# Designing a nanobody against a RelE/ParE family toxin

The target is a bacterial type II toxin of the RelE/ParE family.

Target sequence: MSNKQERVFHKGQSRIILFAINENSCPAEDFLENELSKAERAKIAAIIKRYAEFGKINNRKQFKKIEGEDFWEFKSFQIRIFCYFKTEGRVVLTHGCKKKDQKLRRAEIERMKRIKMEYEKEDEQ

Starting nanobody, numbered sequentially along the chain: QVQLQESGGGLVQAGGSLRLSCAASERTFRLYNMGWFRQGPGKEREFAAAINHSGGSTYYADSVKGRFTISRDNDKNTVYLQMNSLKPDDTAVYYCAAANNYDWELMSNPSNVDYWGQGTQVTVSS

Predicted structure:
């Protein structure tokens, strides 16, 4: 079995939250560190950690499946962090953005798919 | 499994400098946040410095800020602690630490450290 190391956001009782990484970047971590104030980061991080501990968030203003896709989003006000599920309780954060309105743009959907594809290709090597 | 090995400890006069190194045996070293802790005589192990996995951010205990500099070379799987203006109170066993957790500043709490080195003695004489 491969001993490939995972970049961990948080290990909760119900879920293990990982960052998707590629050779030179970690888009979700870069977003958290470079695009958010300390207060904004704390709020969205708390939401993700709560999901990791309990495996659910009933409030659709905080966690929601993206219609028509096998992706989900964590939400705090204008902040979105996108993810998908893997086996063994893993949830992989792809990237984040600040939304200017309520609608998810096609470009973000394509970006999360590309990040997943690149990450899983490297993970399998 | 990460194996960490410190080196560079020794005896130095007050006001002097030492550079500690910590070599890691793990190919995915670049995924780990790294830090240094120290344990002086009769004291509990205390945080000294941390650096995130990319090397872009550092965090220091107040007692060493301005005098110590943590850095890393991900190509050599090595983290360094440059210690300048050493004081007798800096006398301690220094431990390399590694953690795989986003909240890298929280590794200042030893319970958040995933792997420890064996330690290297630094003695600062007056």
């Amino acid at each position: 079995m491969s001993n490939k190391q995972e970049r961990v956001f948080h290990k909760g009782q119900s879920r293990i939250i990982l960052f998707a990484i590629n050779e030179n970047s970690c888009p979700a971590e870069d977003f958290l560190e470079n695009e958010l104030s300390k207060a904004e980061r704390a709020k969205i991080a708390a939401i993700i950690k709560r999901y990791a501990e309990f495996g659910k968030i009933n409030n659709r203003k905080q966690f929601k499946k993206i219609e028509g896709e096998d992706f989900w989003e964590f939400k705090s006000f204008q902040i979105r962090i996108f993810c998908y599920f893997k086996t063994e309780g893993r949830v992989v954060l792809t990237h984040g953005c600040k939304k200017k309105d309520q609608k998810l743009r096609r470009a973000e959907i394509e970006r999360m798919k590309r990040i997943k594809m690149e990450y899983e290709k490297e993970d399998e090597q | 499994q990460v194996q960490l090995q410190e080196s560079g400890g020794g005896l130095v006069q007050a006001g002097g400098s030492l550079r500690l190194s910590c070599a890691a045996s793990e190919r995915t070293f670049r995924l780990y946040n790294m830090g240094w802790f120290r344990q002086g005589p009769g004291k509990e192990r205390e945080f000294a410095a941390a650096i995130n996995h990319s090397g872009g951010s550092t965090y220091y205990a107040d007692s060493v800020k301005g005098r110590f500099t943590i850095s890393r070379d991900n190509d050599k799987n090595t983290v360094y602690l440059q210690m300048n203006s050493l004081k007798p109170d800096d006398t301690a066993v220094y431990y390399c630490a590694a953690a795989n957790n986003y909240d890298w500043e929280l590794m200042s709490n030893p319970s958040n450290v995933d792997y420890w080195g064996q330690g290297t003695q630094v003695t600062v004489s007056s």

All structures and binding outcomes here come from computational prediction, not from measurement.

## 1. L31Q

Problem: How does the starting design respond to L31Q in CDR1?

Solution: Computed binding goes down. L31 rests against the target's Q5 and I21, and its backbone hydrogen-bonds to R7. The mutant cannot be placed reliably, possibly because polar glutamine is a poorer neighbor for hydrophobic I21.

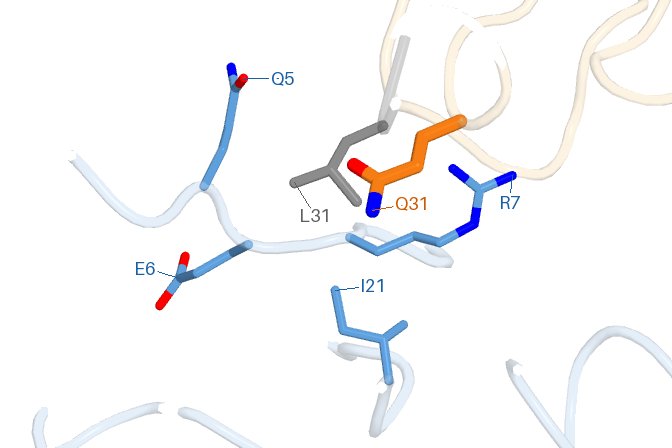
L31Q beside target Q5, E6, R7 and I21, with the old side chain gray, the new one orange and target residues blue. The close-ups each come from a single predicted structure, whose polar contacts are dashed; some don't hold up in repeat predictions, and the text doesn't count them.

## 2. N100K

Problem: What does N100K do in CDR3?

Solution: The mutant underperforms in silico. N100 lies against target V8 and hydrogen-bonds to the backbone of E6 and V8. With lysine, the binding mode becomes uncertain. A long, charged side chain probably cannot reproduce the short amide's geometry.

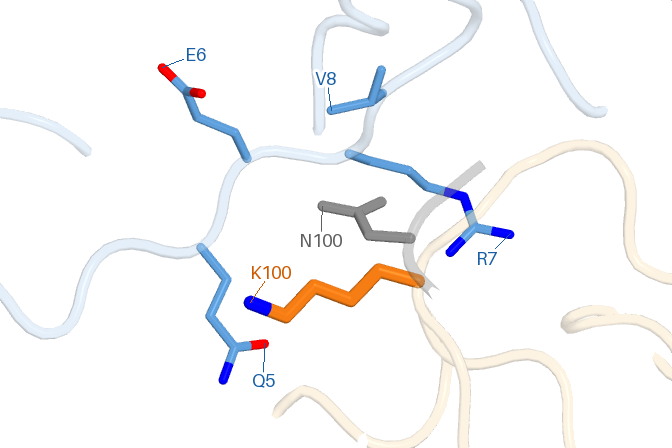
N100K with target Q5, E6, R7 and V8.

## 3. N100G

Problem: And the much smaller residue in N100G?

Solution: Computed binding falls here too, and no dependable complex emerges. Glycine has no side chain to reach the target's E6 and V8, which suggests that asparagine's bonds matter beyond its modest size.

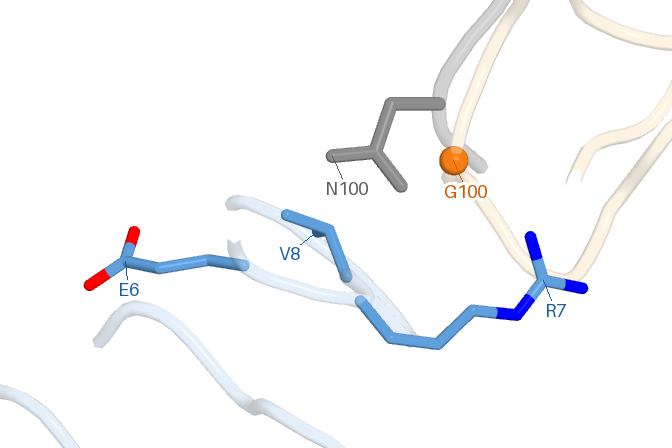
N100G near target E6, R7 and V8.

## 4. Y102V

Problem: How does the CDR3 substitution Y102V fare?

Solution: It underperforms the starting design in silico. Y102 nestles among target F9, F19, E29, L32, E33 and R41, hydrogen-bonds to E33 and pairs its backbone with that of V8. The mutant has no convincing placement. Valine is likely too short to fill this site between strands and helices.

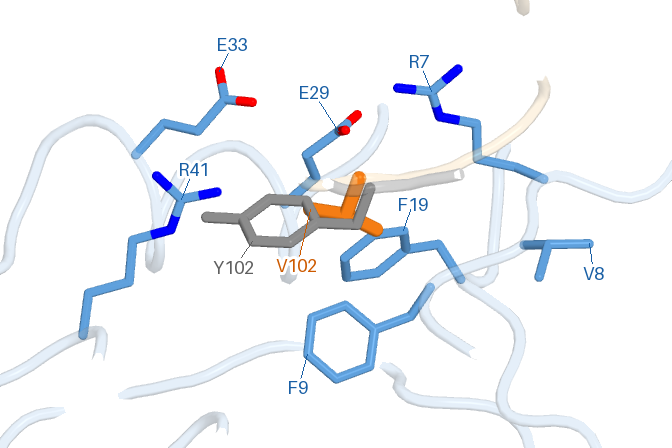
Y102V with target V8, F9, F19, E29, E33 and R41.

## 5. T28I

Problem: What follows from T28I in CDR1?

Solution: Computed binding goes up sharply, and this mutant becomes the parent, the design that later substitutions build on. T28 touches target Q5, whereas I28 makes no lasting contact. The binder's Y32 loses its hydrogen bond to Q5, while Y102 gains a backbone pairing with target F9. The loops may settle differently, but the contacts alone do not explain so large a gain.

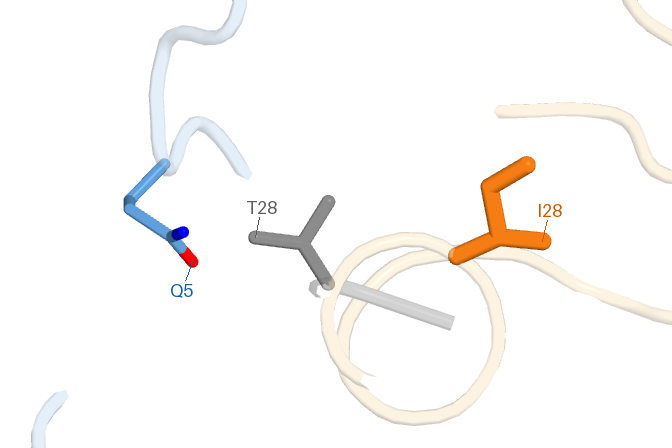
T28I next to target Q5.

## 6. Y32I

Problem: What is the effect of Y32I, also in CDR1?

Solution: The mutant underperforms badly in silico, so the parent stays. Y32 only grazes target R7, yet isoleucine leaves the complex poorly defined. Such a light contact hardly accounts for this; the ring may instead support the binder's own loops.

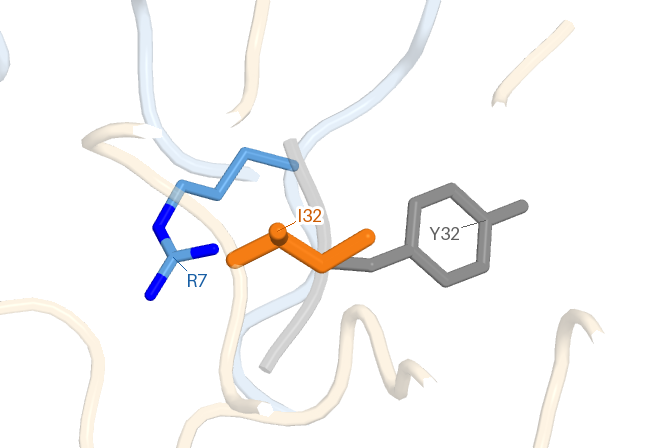
Y32I near target R7.

## 7. R30F, N101K and Y102F

Problem: How do R30F in CDR1 and N101K and Y102F in CDR3 perform together?

Solution: Computed binding drops steeply, and all are discarded. In the parent, R30 hydrogen-bonds to target Q5, N101 brushes R7, V8 and F9, and the hydroxyl-bearing Y102 bonds to E33. The mutant has no trustworthy pose, and the loss cannot be assigned to any single substitution.

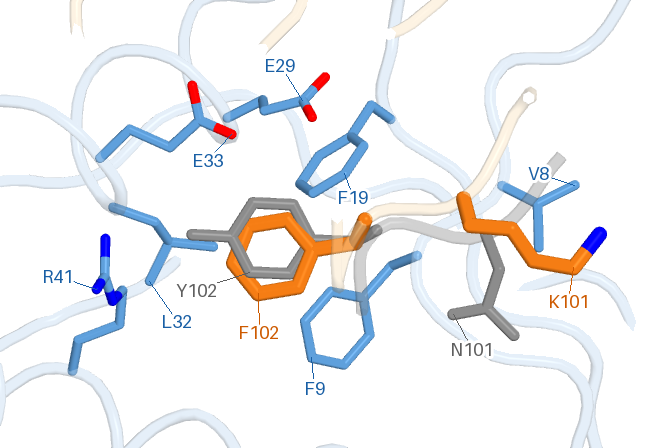
Y102F and N101K with target V8, F9, F19, E29, L32, E33 and R41.

## 8. H53R

Problem: What happens with H53R in CDR2?

Solution: This mutant outperforms the parent in silico and replaces it. H53 leans on target R7 and hydrogen-bonds to E29. Arginine keeps the R7 contact and forms a salt bridge with E29, which seems to outweigh having a like charge close by. The binder's N100 and the backbone of N101 also gain hydrogen bonds to R7.

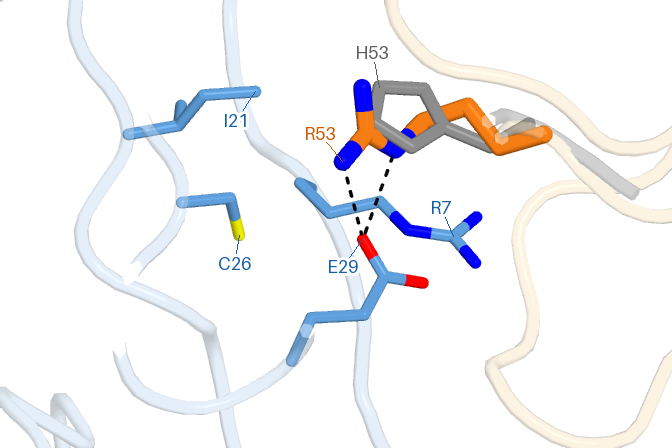
H53R among target R7, I21, C26 and E29.

## 9. S54Y

Problem: Next door in CDR2, what does S54Y do?

Solution: Computed binding goes down by a wide margin, and the parent is kept. S54 has no persistent target contact, and with tyrosine the pose becomes unreliable. The ring may be hard to accommodate in this parent, though no lost contact explains the result.

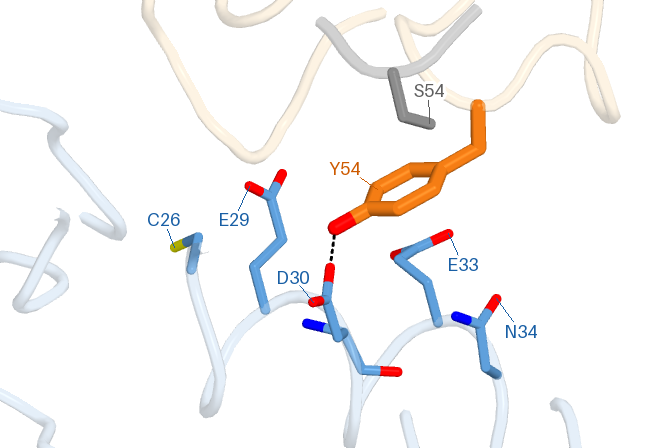
S54Y near target C26, E29, D30, E33 and N34.

## 10. R27N, S54Y and Y102F

Problem: What if R27N in CDR1 accompanies S54Y and Y102F?

Solution: Computed binding goes up, and all three pass into the new parent. R27 contacts target S2 and N3, while N27 merely skims Q5. Y54 lies along the helical residues E29, D30 and E33, hydrogen-bonding to D30 and N34. F102 keeps the contacts of Y102, which in the outgoing parent already lacks its E33 hydrogen bond.

Elsewhere, the binder's D114 gains a salt bridge with target K11, R53 bonds to the V8 backbone, and the backbone bond to R7 passes from L31 to R30. S54Y and Y102F both appear in earlier losing mutants, so context seems to matter, and no substitution can take the credit alone.

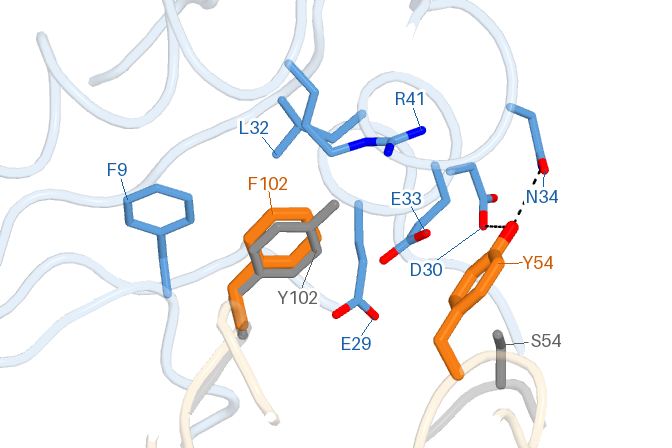
Y102F and S54Y with target F9, E29, D30, L32, E33, N34 and R41.

## 11. R30W

Problem: How does R30W in CDR1 compare with this parent?

Solution: It underperforms heavily in silico and is dropped. The backbone of R30 hydrogen-bonds to target R7; W30 instead rests on N24, and the binder's L31 takes over the R7 bond. Binder N52 gains a bond to target E33, but R53 and Y54 lose theirs to V8 and N34. The bulky ring may unsettle the fit as far away as CDR2.

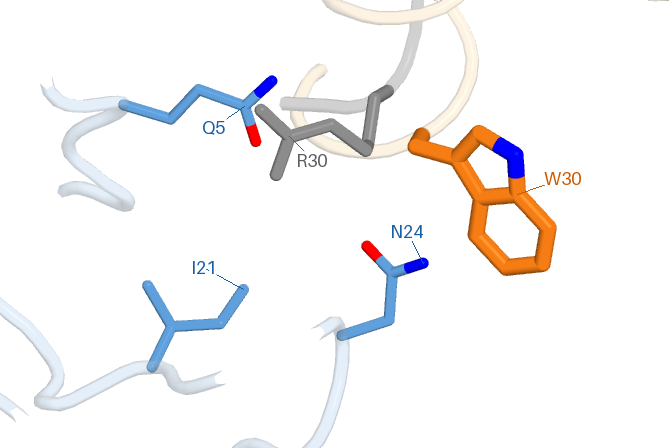
R30W beside target Q5, I21 and N24.

## 12. D103Y

Problem: What comes of D103Y in CDR3?

Solution: Computed binding falls a long way, leaving the parent in place. D103 forms a salt bridge with target K49. Tyrosine touches F9, A45 and K49 and bonds to the backbone of A45 and A46, but the binder shifts, and its Y54 and D114 lose their links to target N34 and K11. The added contacts apparently cannot make up for the lost charge pairs.

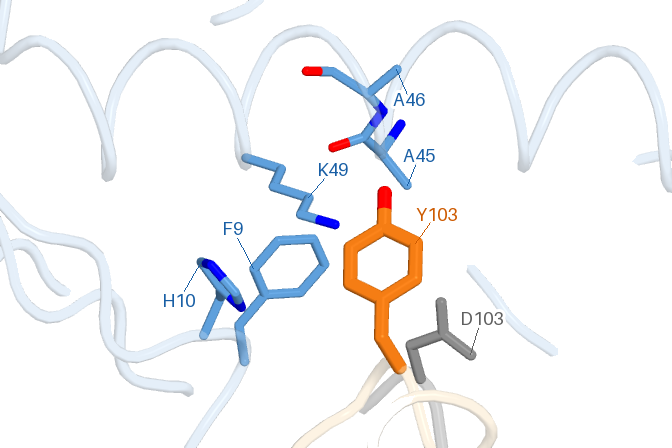
D103Y with target F9, H10, A45, A46 and K49.

## 13. N100R, F102H and Y115H

Problem: What is the combined effect of N100R, F102H and Y115H in CDR3?

Solution: The mutant trails the parent by far in silico and is set aside. It gives up the amide that bonds to target E6 and V8, puts a more polar ring where the parent meets F9 and F19, and alters a residue that just reaches K4. No clear binding mode results. The first two changes are plausible culprits, but their effects are not separated.

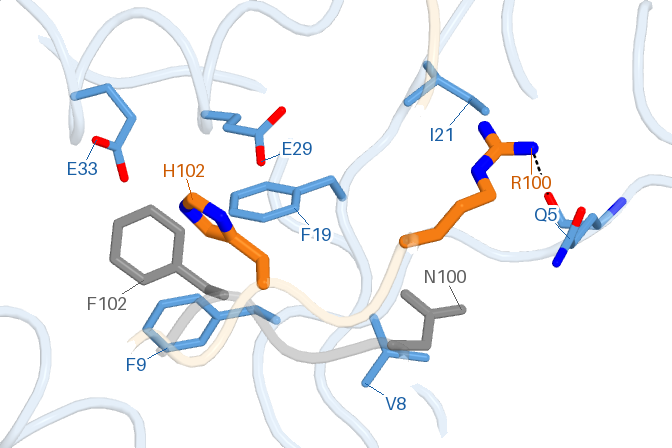
F102H and N100R with target Q5, V8, F9, F19, I21, E29 and E33.

## 14. Y54S

Problem: What happens when Y54S restores serine in CDR2?

Solution: Computed binding is about unchanged, and the parent retains Y54. Serine trades the ring's contacts with target E29, D30, E33 and N34 for a hydrogen bond to E33. The binder's L31 regains contact with target E6 and R7, while R53 loses its V8 bond and D114 its K11 salt bridge. Tyrosine therefore looks dispensable, pointing to R27N, Y102F or both as the source of the gain in mutant 10.

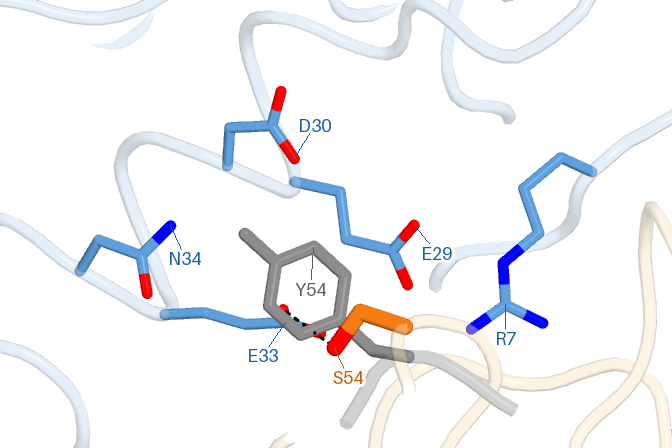
Y54S near target R7, E29, D30, E33 and N34.

## 15. R53Q

Problem: How does neutral glutamine fare in the CDR2 substitution R53Q?

Solution: Computed binding goes down markedly, so arginine stays. R53 lies against target R7, bonds to the V8 backbone and pairs with the charge of E29. Glutamine removes any repulsion from R7 but cannot form the salt bridge, which may be why its complex is ill-defined.

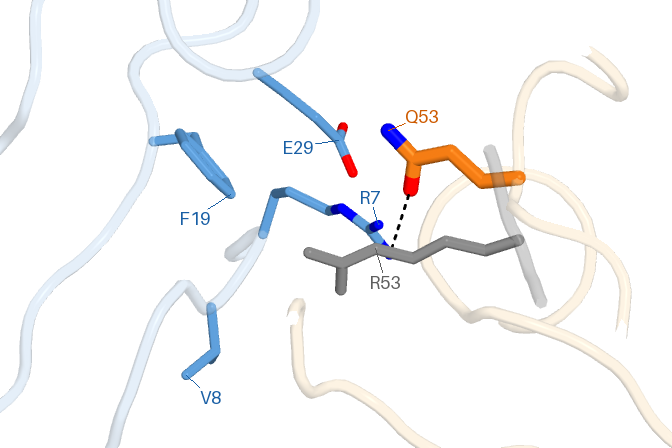
R53Q with target R7, V8, F19 and E29.

## 16. R53K

Problem: What about R53K, which keeps the positive charge?

Solution: It also underperforms severely in silico, with no credible placement, and is not kept. Charge alone seems insufficient. Arginine's flat guanidinium group can lie against target R7 while bonding to both E29 and V8, an arrangement that lysine probably cannot copy.

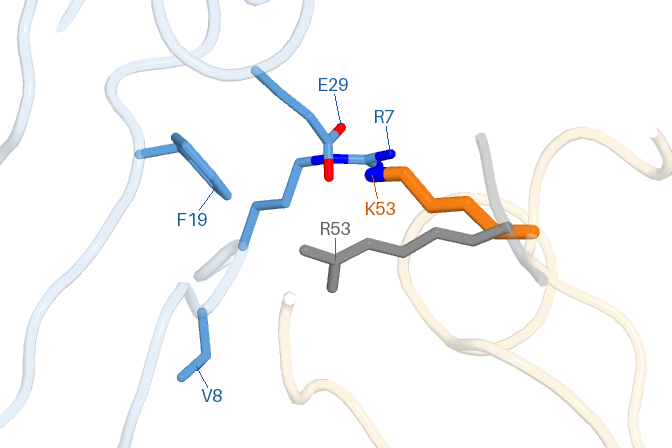
R53K laid onto the parent's pose, with target R7, V8, F19 and E29.

## 17. N100P

Problem: What does proline do in the CDR3 substitution N100P?

Solution: Computed binding plunges, and the parent stands. Proline cannot donate hydrogen bonds to the backbone of target E6 and V8, and it constrains the loop. As with lysine and glycine, the pose is uncertain, consistent with a specific need for asparagine's amide.

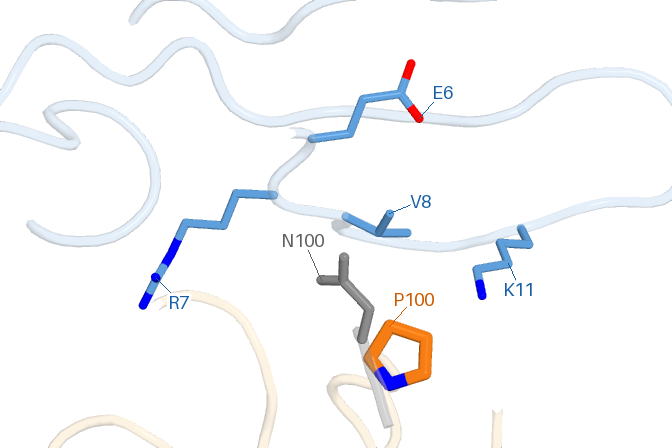
N100P laid onto the parent's pose, with target E6, R7, V8 and K11.

## The final design

Mutant 10 is the best overall, carrying R27N, T28I, H53R, S54Y and Y102F. It far outperforms the starting design in silico, and its interface is predicted with confidence.

Final sequence: QVQLQESGGGLVQAGGSLRLSCAASENIFRLYNMGWFRQGPGKEREFAAAINRYGGSTYYADSVKGRFTISRDNDKNTVYLQMNSLKPDDTAVYYCAAANNFDWELMSNPSNVDYWGQGTQVTVSS

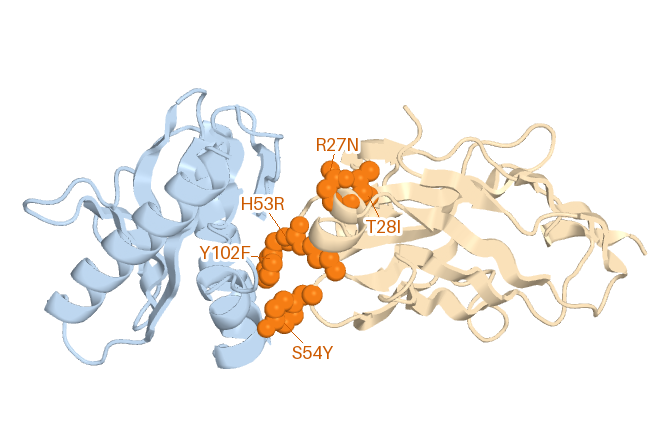
The final complex, with the target pale blue, the binder pale orange and side chains that differ from the start shown as orange spheres.

## What this target wants from a binder

The predictions favor a binder that grips the target's backbone from E6 to F9. In CDR3, that means asparagine at 100 and phenylalanine or tyrosine at 102, with the ring seated among target F9, F19, L32 and their neighbors. They also favor arginine at binder position 53, facing target E29, and aspartate at 103, facing K49. The bridge from binder D114 to target K11 looks optional.

In CDR1, the preferred residues are isoleucine at 28, arginine at 30, leucine at 31 and tyrosine at 32, even though I28 and Y32 contribute little direct contact. Position 54 accepts serine or tyrosine when N27 and F102 are present.

The predictions argue against replacing N100, shrinking the ring at 102, making position 31 polar, or using lysine or glutamine at 53. Bulky aromatics at 30 and 103 are also best avoided: they find new contacts, but computed binding falls sharply.